The target was a pyrrolo-quinoline quinone repeat domain-containing protein.

Target sequence: MIGYTPETGATRRTALSTALEQAQGTVHEGIAHLMATGGTLTAVDLEAGEQLWSLETGLTRGSAPVSDGRHVYLTAPDGRLLAVDARSGRLAGHTPSRLGEAGTVAAALPAPVVADGRVYASAPDGTVFAVNGRDPGAW

Starting binder sequence: SEKKLFFIFEIIFALAPGDPELEKAFEKYAKKFEEKPSYEVLAEIIKELIKNIPEDSSNFEFLEAILETVEKKASS

Backbone model:
């Protein structure tokens, strides 16, 4: 992959393009959240053209993120659903793990779905569960 | 400013992993972008990337949303 740096005028890989390599992303009202394969979740303001924050989640196979503007949600291979404050990058809460007989999954789970203030997530035990997106501290 | 253009360019570039045909297409437009950095050229790059990924790819919707933002900036 090739990035560009204005200081030299040359195309080359940058620290940003390396940190976001193979990321999955979502956009909500001009704010993008990108989840890199290595577990870094990054928020960028597309209008301002700047990074707002980054969070090391520790998840090497986290799902694609989804945002409702207040939180960014993603699932972990152990079936936890995580909520991160969309503006600050602080972890707002997570559910307990939900493991099936085989334990964690090898592939990333599907992104969660947000509907009517609820967040729906898949788990390695084969279930789909829902939580109140407004109060991740209570999960 | 030109820094904001290049910031968005780098995000888009980071999402175009590992496909030799896609990398060839991107390299052509990256050179055009280096010669004339603009939101118009950035939109062209995004459109070309979208043409080369399946509609059910996880990044298809993401690139379309970025394109909407970039096209607004190109027209203002």
């Amino acid at each position: 992959m090739i990035g560009y740096t204005p200081e030299t005028g040359a195309t080359r890989r940058t620290a940003l393009s390396t940190a976001l390599e193979q990321a999955q992303g979502t956009v909500h009202e001009g704010i993008a959240h990108l989840m890199a394969t290595g577990g870094t979740l990054t928020a960028v303001d597309l209008e301002a053209g700047e990074q707002l924050w980054s969070l090391e989640t520790g998840l090497t196979r986290g799902s694609a993120p989804v945002s409702d503007g207040r939180h960014v949600y993603l699932t972990a291979p152990d079936g936890r659903l995580l909520a991160v404050d969309a503006r600050s990058g602080r972890l707002a809460g997570h559910t307990p793990s939900r493991l099936g007989e085989a334990g964690t999954v090898a592939a990333a789970l599907p992104a969660p779905v947000v509907a009517d203030g609820r967040v729906y997530a898949s788990a390695p035990d084969g279930t789909v569960f829902a939580v109140n997106g407004r109060d991740p501290g209570a999960w | 400013s030109e820094k904001k253009l290049f910031f968005i360019f780098e995000i888009i570039f980071a999402l175009a992993p590992g496909d030799p045909e896609l990398e060839k297409a991107f390299e052509k437009y990256a050179k055009k972008f280096e010669e004339k950095p603009s939101y118009e050229v950035l939109a062209e790059i995004i459109k070309e990337l979208i043409k080369n990924i399946p509609e059910d790819s996880s990044n298809f919707e993401f690139l379309e949303a970025i394109l909407e933002t970039v096209e607004k900036k190109a027209s203002s």

All structures and outcomes described here were computed, and none was checked by experiment.

Round one replaced the binder's Phe7 with Tyr, Ala14 with Val and Glu34 with Ala, and the predicted effect on binding was unfavorable. In helix 1, Tyr7 kept the old ring's contacts with the target's Leu16, Val44, Gly49 and Glu50 and added Gln51. Val14 shifted a backbone hydrogen bond from target Gln22 to Ala23, and binder Ser58 lost its bond to target Gln24. No single cause stood out, and the starting design remained the parent sequence.

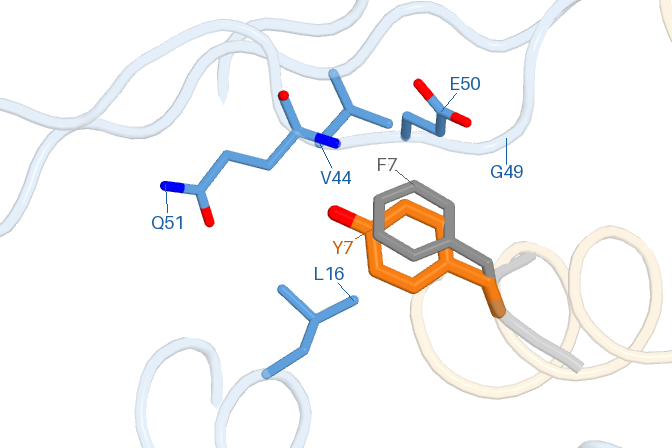
Phe7 to Tyr near target Leu16, Val44 and Gln51, with the old side chain gray, the new one orange and target residues blue. Each close-up shows one of several predicted models, with close polar atoms joined by dashes; the text counts only contacts that most of the models share.

The next variant, Lys4 to Gln with Thr69 to Val, was predicted to be better able to bind. Lys4 had rested against the target's Ala48 and Gly49, whereas Gln4 lay against Glu47 and hydrogen-bonded to the Leu46 backbone, a natural use for an amide beside a loop. Binder Lys3 also gained a salt bridge to target Glu50. Val69 only grazed the target, so Gln4 seemed the likelier contributor. Both replacements were carried forward.

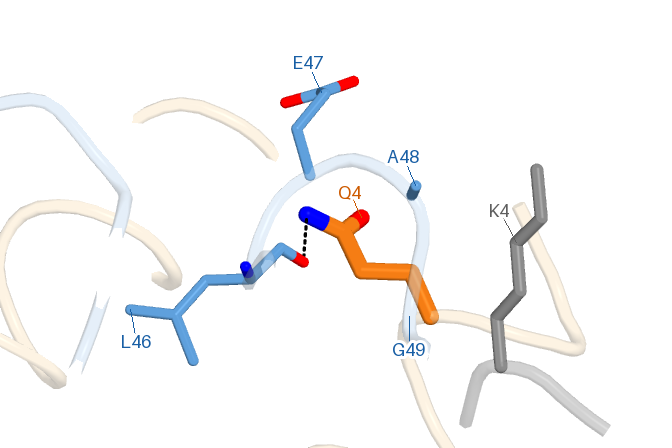
Lys4 to Gln beside target Leu46 through Gly49.

Phe7 to Pro, Glu34 to Tyr and Phe62 to Arg rendered the binder far less potent in the model. No reliable bound arrangement emerged. Phe62, in helix 4, had covered the target's Gly25, Thr26, Val27, Ala32 and Leu34, a largely nonpolar strand surface ill suited to a charge. Proline could also have disrupted helix 1.

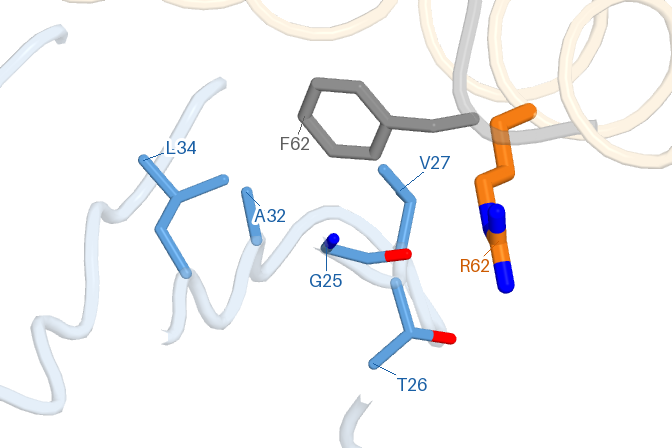
Phe62 to Arg with target Gly25, Val27, Ala32 and Leu34.

Then came Phe7 to Ile, Phe13 to His and Phe62 to Trp, which were predicted to hurt binding. Ile7 retained the old contacts, while His13 hardly reached the target. Trp62 hydrogen-bonded to the target's Gly25 backbone but lost Ala32, and binder Ser58 let go of target Gln24. The larger ring may have fitted less well.

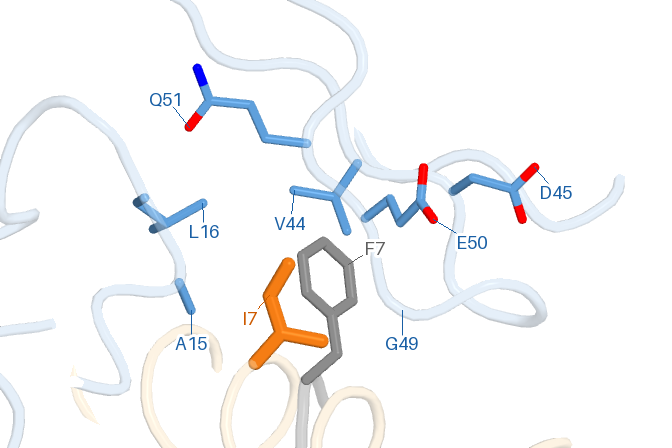
Phe7 to Ile among target Ala15, Leu16, Val44 and Glu50.

With Pro17 to Ala, Glu23 to Met and Ser58 to Asn, the binder was expected to outbind the parent sequence. At position 58 in helix 4, the hydrogen bond to target Gln24 gave way to one with the Gly25 backbone, plus contact with Ala64. The longer amide plausibly anchored this helix better. Ala17 and Met23 made little or no contact, though they could have affected the fold. All three joined the parent sequence.

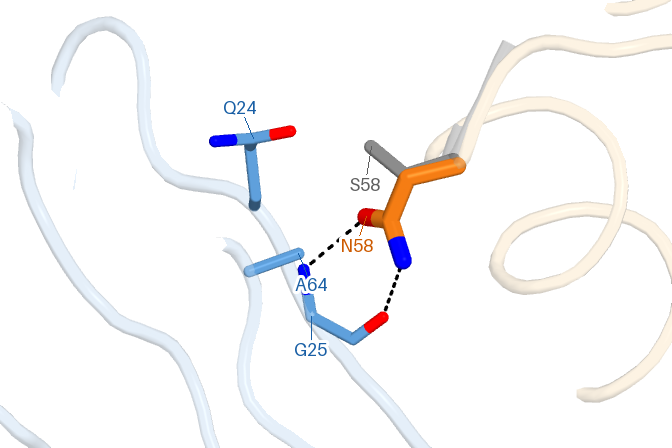
Ser58 to Asn near target Gln24, Gly25 and Ala64.

Phe6 to Met, Ile8 to Tyr and Glu10 to Gln had an unfavorable computed effect. Ile8 had only brushed target Leu46, but Tyr8 hydrogen-bonded to the backbone there and at Gly49. The binder shifted, losing its Lys3 salt bridge and the Gln4 bond to target Leu46. Gln10 gave up glutamate's hydrogen bond to target Thr14 and its contact with Leu16, and Met6 made no lasting contact.

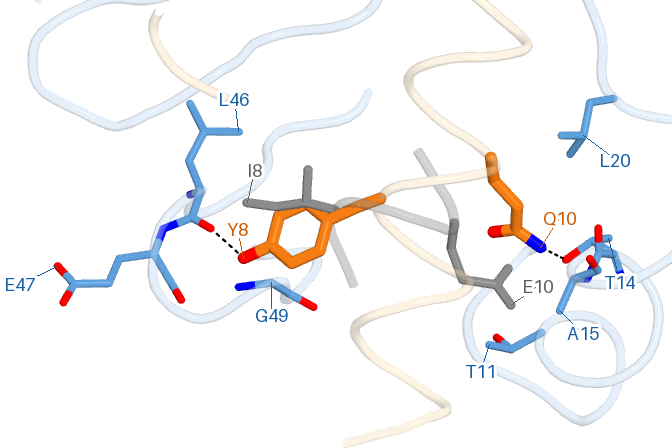
Glu10 to Gln and Ile8 to Tyr, with target Thr14, Leu46 and Gly49.

The Glu2 to Tyr and Glu10 to Gln variant was predicted to bind about as well as the parent sequence, which was retained. Position 2 stayed clear of the target, and Gln10 exchanged the target's Thr14 and Leu16 for Arg13. The Thr14 bond thus seemed dispensable, pointing suspicion in the previous round toward Tyr8 or Met6.

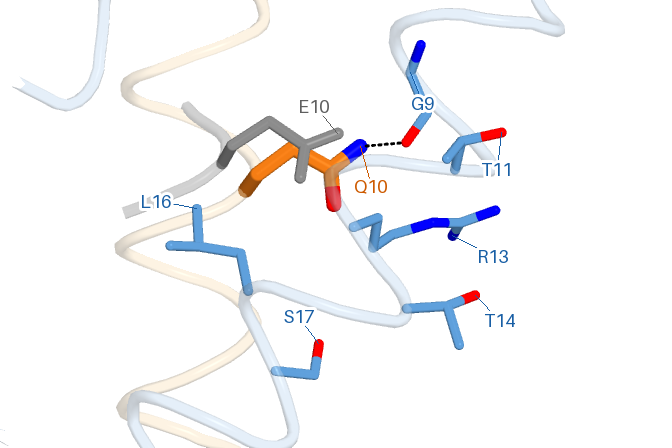
Glu10 to Gln near target Arg13, Thr14 and Leu16.

Ile8 to Ala, Phe13 to Glu and Lys73 to Arg made the binder much less potent by prediction. Yet Glu13 gained a salt bridge to target Arg13, and Arg73 preserved the one from helix 4 to target Glu47. Ala8 lost only a marginal contact. The interface did not explain the drop, although removing two large hydrophobic side chains might have weakened the binder's own packing.

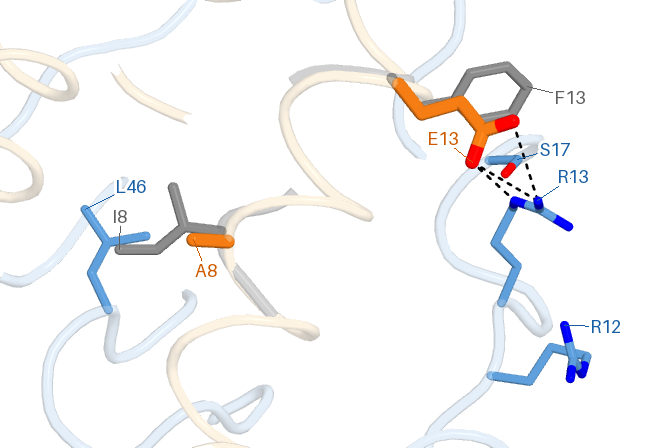
Phe13 to Glu and Ile8 to Ala, with target Arg12, Arg13 and Leu46.

Next were Ile8 to Tyr, Leu15 to Lys and Lys73 to Arg, which badly hurt modelled binding. Tyr8 again bonded to the backbone around target Leu46, and again the binder moved, losing the same Lys3 and Gln4 interactions. Lys15 replaced nonpolar contact with target Ala23 by a backbone hydrogen bond, and Arg73 traded the salt bridge with target Glu47 for a bond to its backbone. The new bonds apparently did not repay these losses.

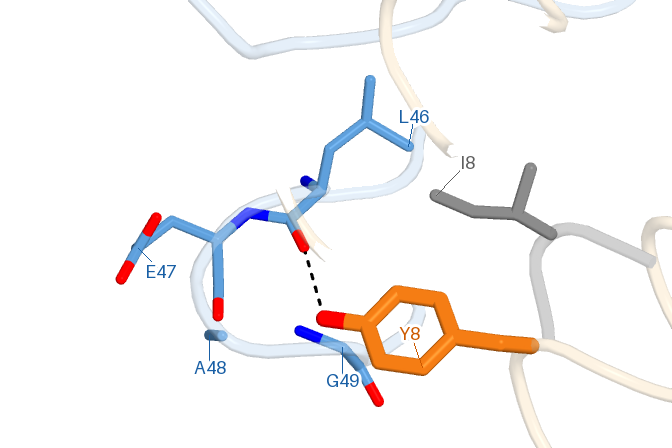
Ile8 to Tyr beside target Leu46, Glu47 and Gly49.

Carrying Ala14 to Leu, Asn58 to Asp and Asn59 to Trp, the binder was expected to underperform the parent sequence. Ala14 had sat against the target's Ser17 and Leu20, while Leu14 met Leu16 and Leu20. Asp58 bonded to target Gln24 in place of Gly25, and Trp59 reached target Ala23 and Leu34, as binder Leu15 lost Ala23. Crowding or the lost Gly25 anchor could have been responsible.

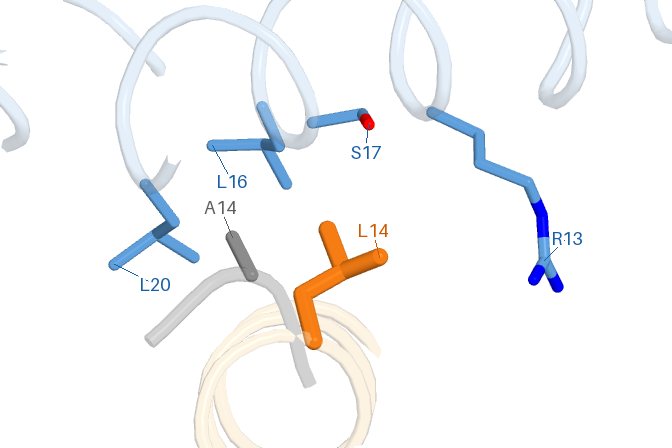
Ala14 to Leu with target Leu16, Ser17 and Leu20.

The predicted effect of Lys3 to Leu, Phe13 to Asp and Phe62 to Gln was strongly unfavorable. The complex could not be modelled with confidence. Leucine could not form the salt bridge to target Glu50, and glutamine offered a polar group to the nonpolar patch around target Val27, so several causes were plausible.

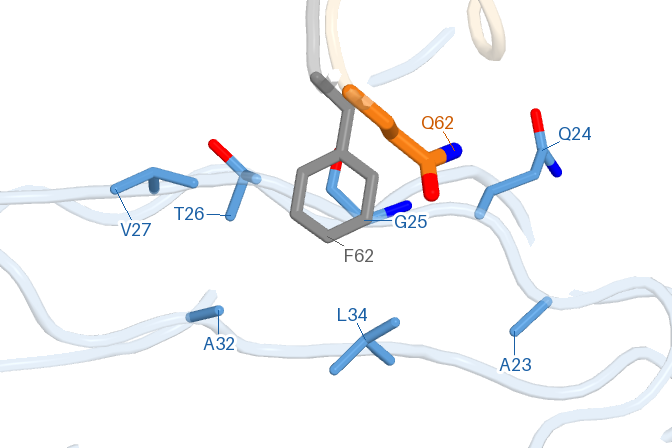
Phe62 to Gln, laid onto the earlier design's pose, with target Gly25, Val27 and Leu34.

The Ala14 to Lys, Leu15 to Asn and Glu27 to Met variant was expected to be far less able to bind. Lys14 left the target's Ser17 and Leu20 for Ala19, Asn15 scarcely met Ala23, and Met27 stayed off the interface. The binder moved, and its Asn58 lost both target partners. Polar side chains seemed a poor match for this end of helix 1.

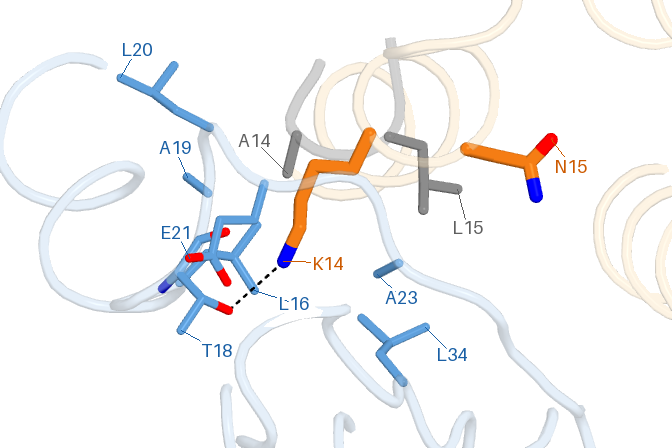
Ala14 to Lys and Leu15 to Asn near target Ala19, Leu20 and Ala23.

Phe7 to Arg, Ala17 to Val and Ala65 to Lys left predicted potency about the same and were not kept. Arg7 still lay on the target's Leu16, Val44 and Gly49, presumably through its aliphatic stem, and bonded to the Gly49 backbone. Lys65 kept contact with target Val27, and Val17 reached target Met1. Position 7 appeared not to need a ring.

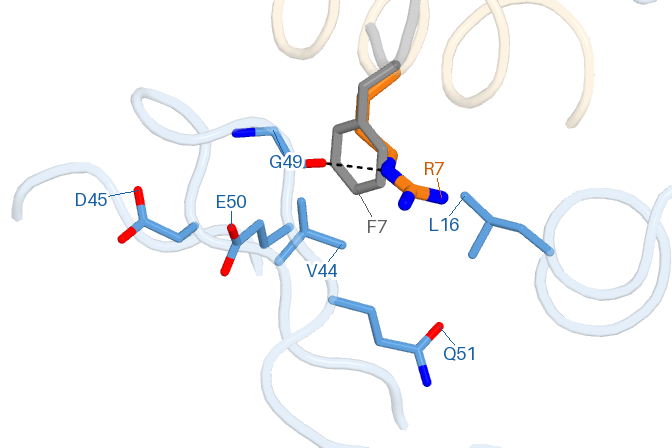
Phe7 to Arg with target Leu16, Val44 and Gly49.

Ile8 to His and Asn59 to Asp came next, and hurt binding in the model. Asp59 lost only faint contacts. His8 bonded to the target's Leu46 backbone, and the binder shifted with the same Lys3 and Gln4 losses seen with tyrosine. The repetition suggested that a polar ring at position 8 competed with Gln4 for this loop.

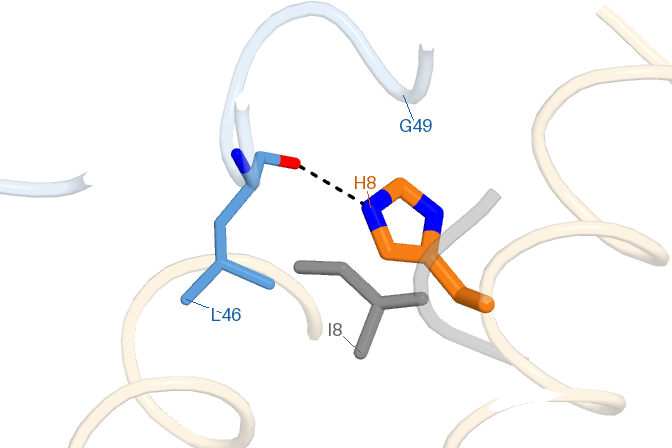
Ile8 to His beside target Leu46 and Gly49.

With Glu10 to Gln, Ala14 to Arg and Asn58 to Ala, the binder was expected to fall far behind the parent sequence. Arg14, like lysine, moved to target Ala19 as the binder shifted, and Ala58 could not replace the side-chain bond to target Gly25. Gln10 lost target Thr14, but that had been tolerated before, making the other two replacements the likelier causes.

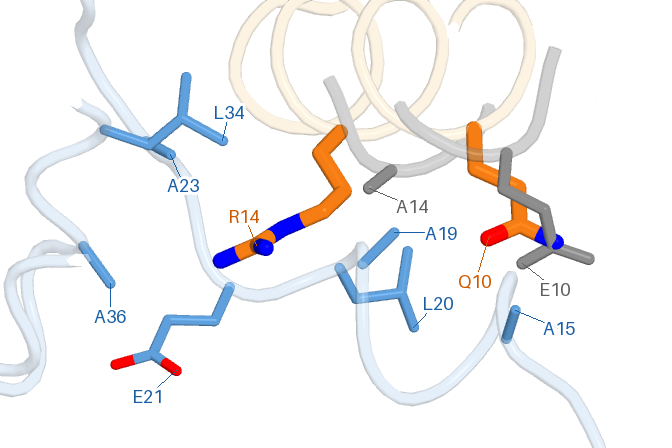
Ala14 to Arg and Glu10 to Gln near target Ala15, Ala19 and Leu20.

Ala14 to Phe, Glu27 to Val and Phe62 to Met had a severely unfavorable computed effect. No dependable placement was found. Position 27 had been off the interface. Phe14 may have been too bulky beside target Leu20, and flexible methionine may have covered the patch around target Val27 less well than a flat ring.

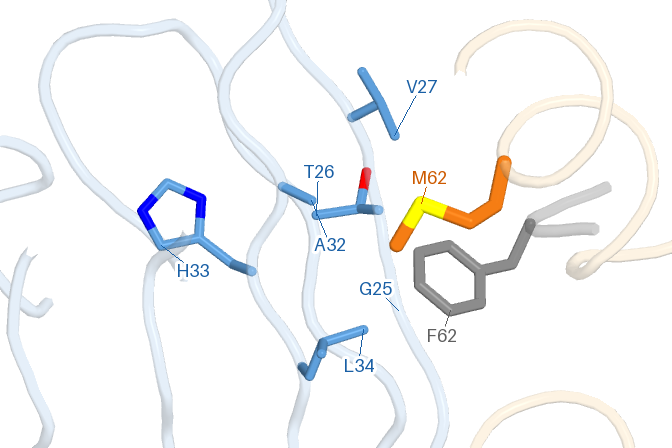
Phe62 to Met with target Gly25, Val27, Ala32 and Leu34.

The Phe7 to Leu, Phe13 to Gly and Val41 to Thr variant was predicted to bind better, and became the parent sequence. Leu7 kept the target's Leu16, Val44 and Gly49 but released Glu50. Gly13 only skimmed the target, and Thr41 in helix 3 stayed away. The binder shifted, with Glu10 gaining a hydrogen bond to the target's Leu20 backbone and Gln4 one to the Glu47 backbone, though contacts with target Ala23, Ala32 and Ala64 were lost by Leu15, Phe62 and Asn58, respectively. Smaller side chains may have let helix 1 settle differently, but no replacement was tested alone.

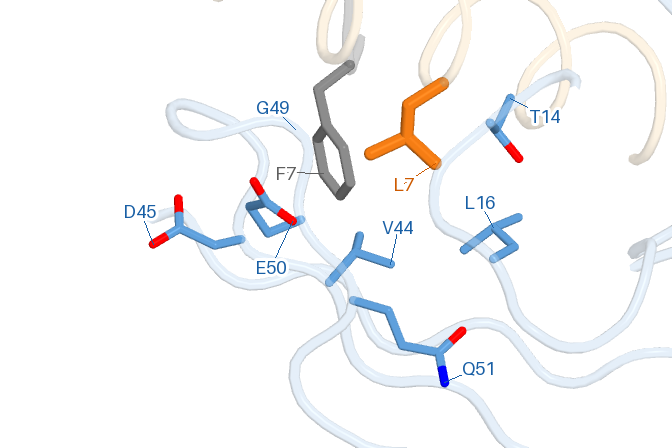
Phe7 to Leu among target Leu16, Val44, Gly49 and Glu50.

This was the best design overall, predicted to bind far better than the start, with a confidently modelled interface.

Final binder sequence: SEKQLFLIFEIIGALAAGDPELMKAFEKYAKKFEEKPSYETLAEIIKELIKNIPEDSNNFEFLEAILEVVEKKASS

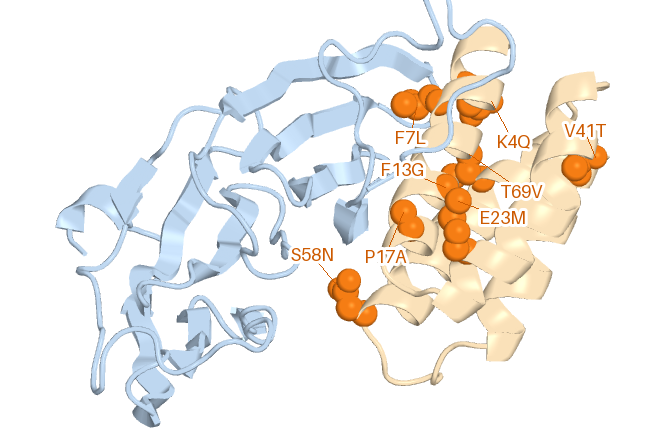
The final complex, with the target pale blue, the binder pale orange and side chains that differ from the start as orange spheres.

The predictions favored an interface carried by helices 1 and 4, though replacements always came in groups, so single-site preferences remained inferences. The nonpolar core used Phe62 on the target's Gly25 to Val27 and Leu34, Leu7 on Leu16 and Val44, Ile11 on Leu34, and a small Ala14 against Leu20 and Ala23. Around it, the predictions favored amides at binder positions 4 and 58 bonding to target backbone, and lysines at 3 and 73 pairing with target Glu50 and Glu47. They disfavored anything larger than alanine at 14, polar residues at 15, acids at 13, and every alternative tried to Ile8 or Phe62. Extra hydrogen bonds were of little predicted value when they came at the expense of these anchors.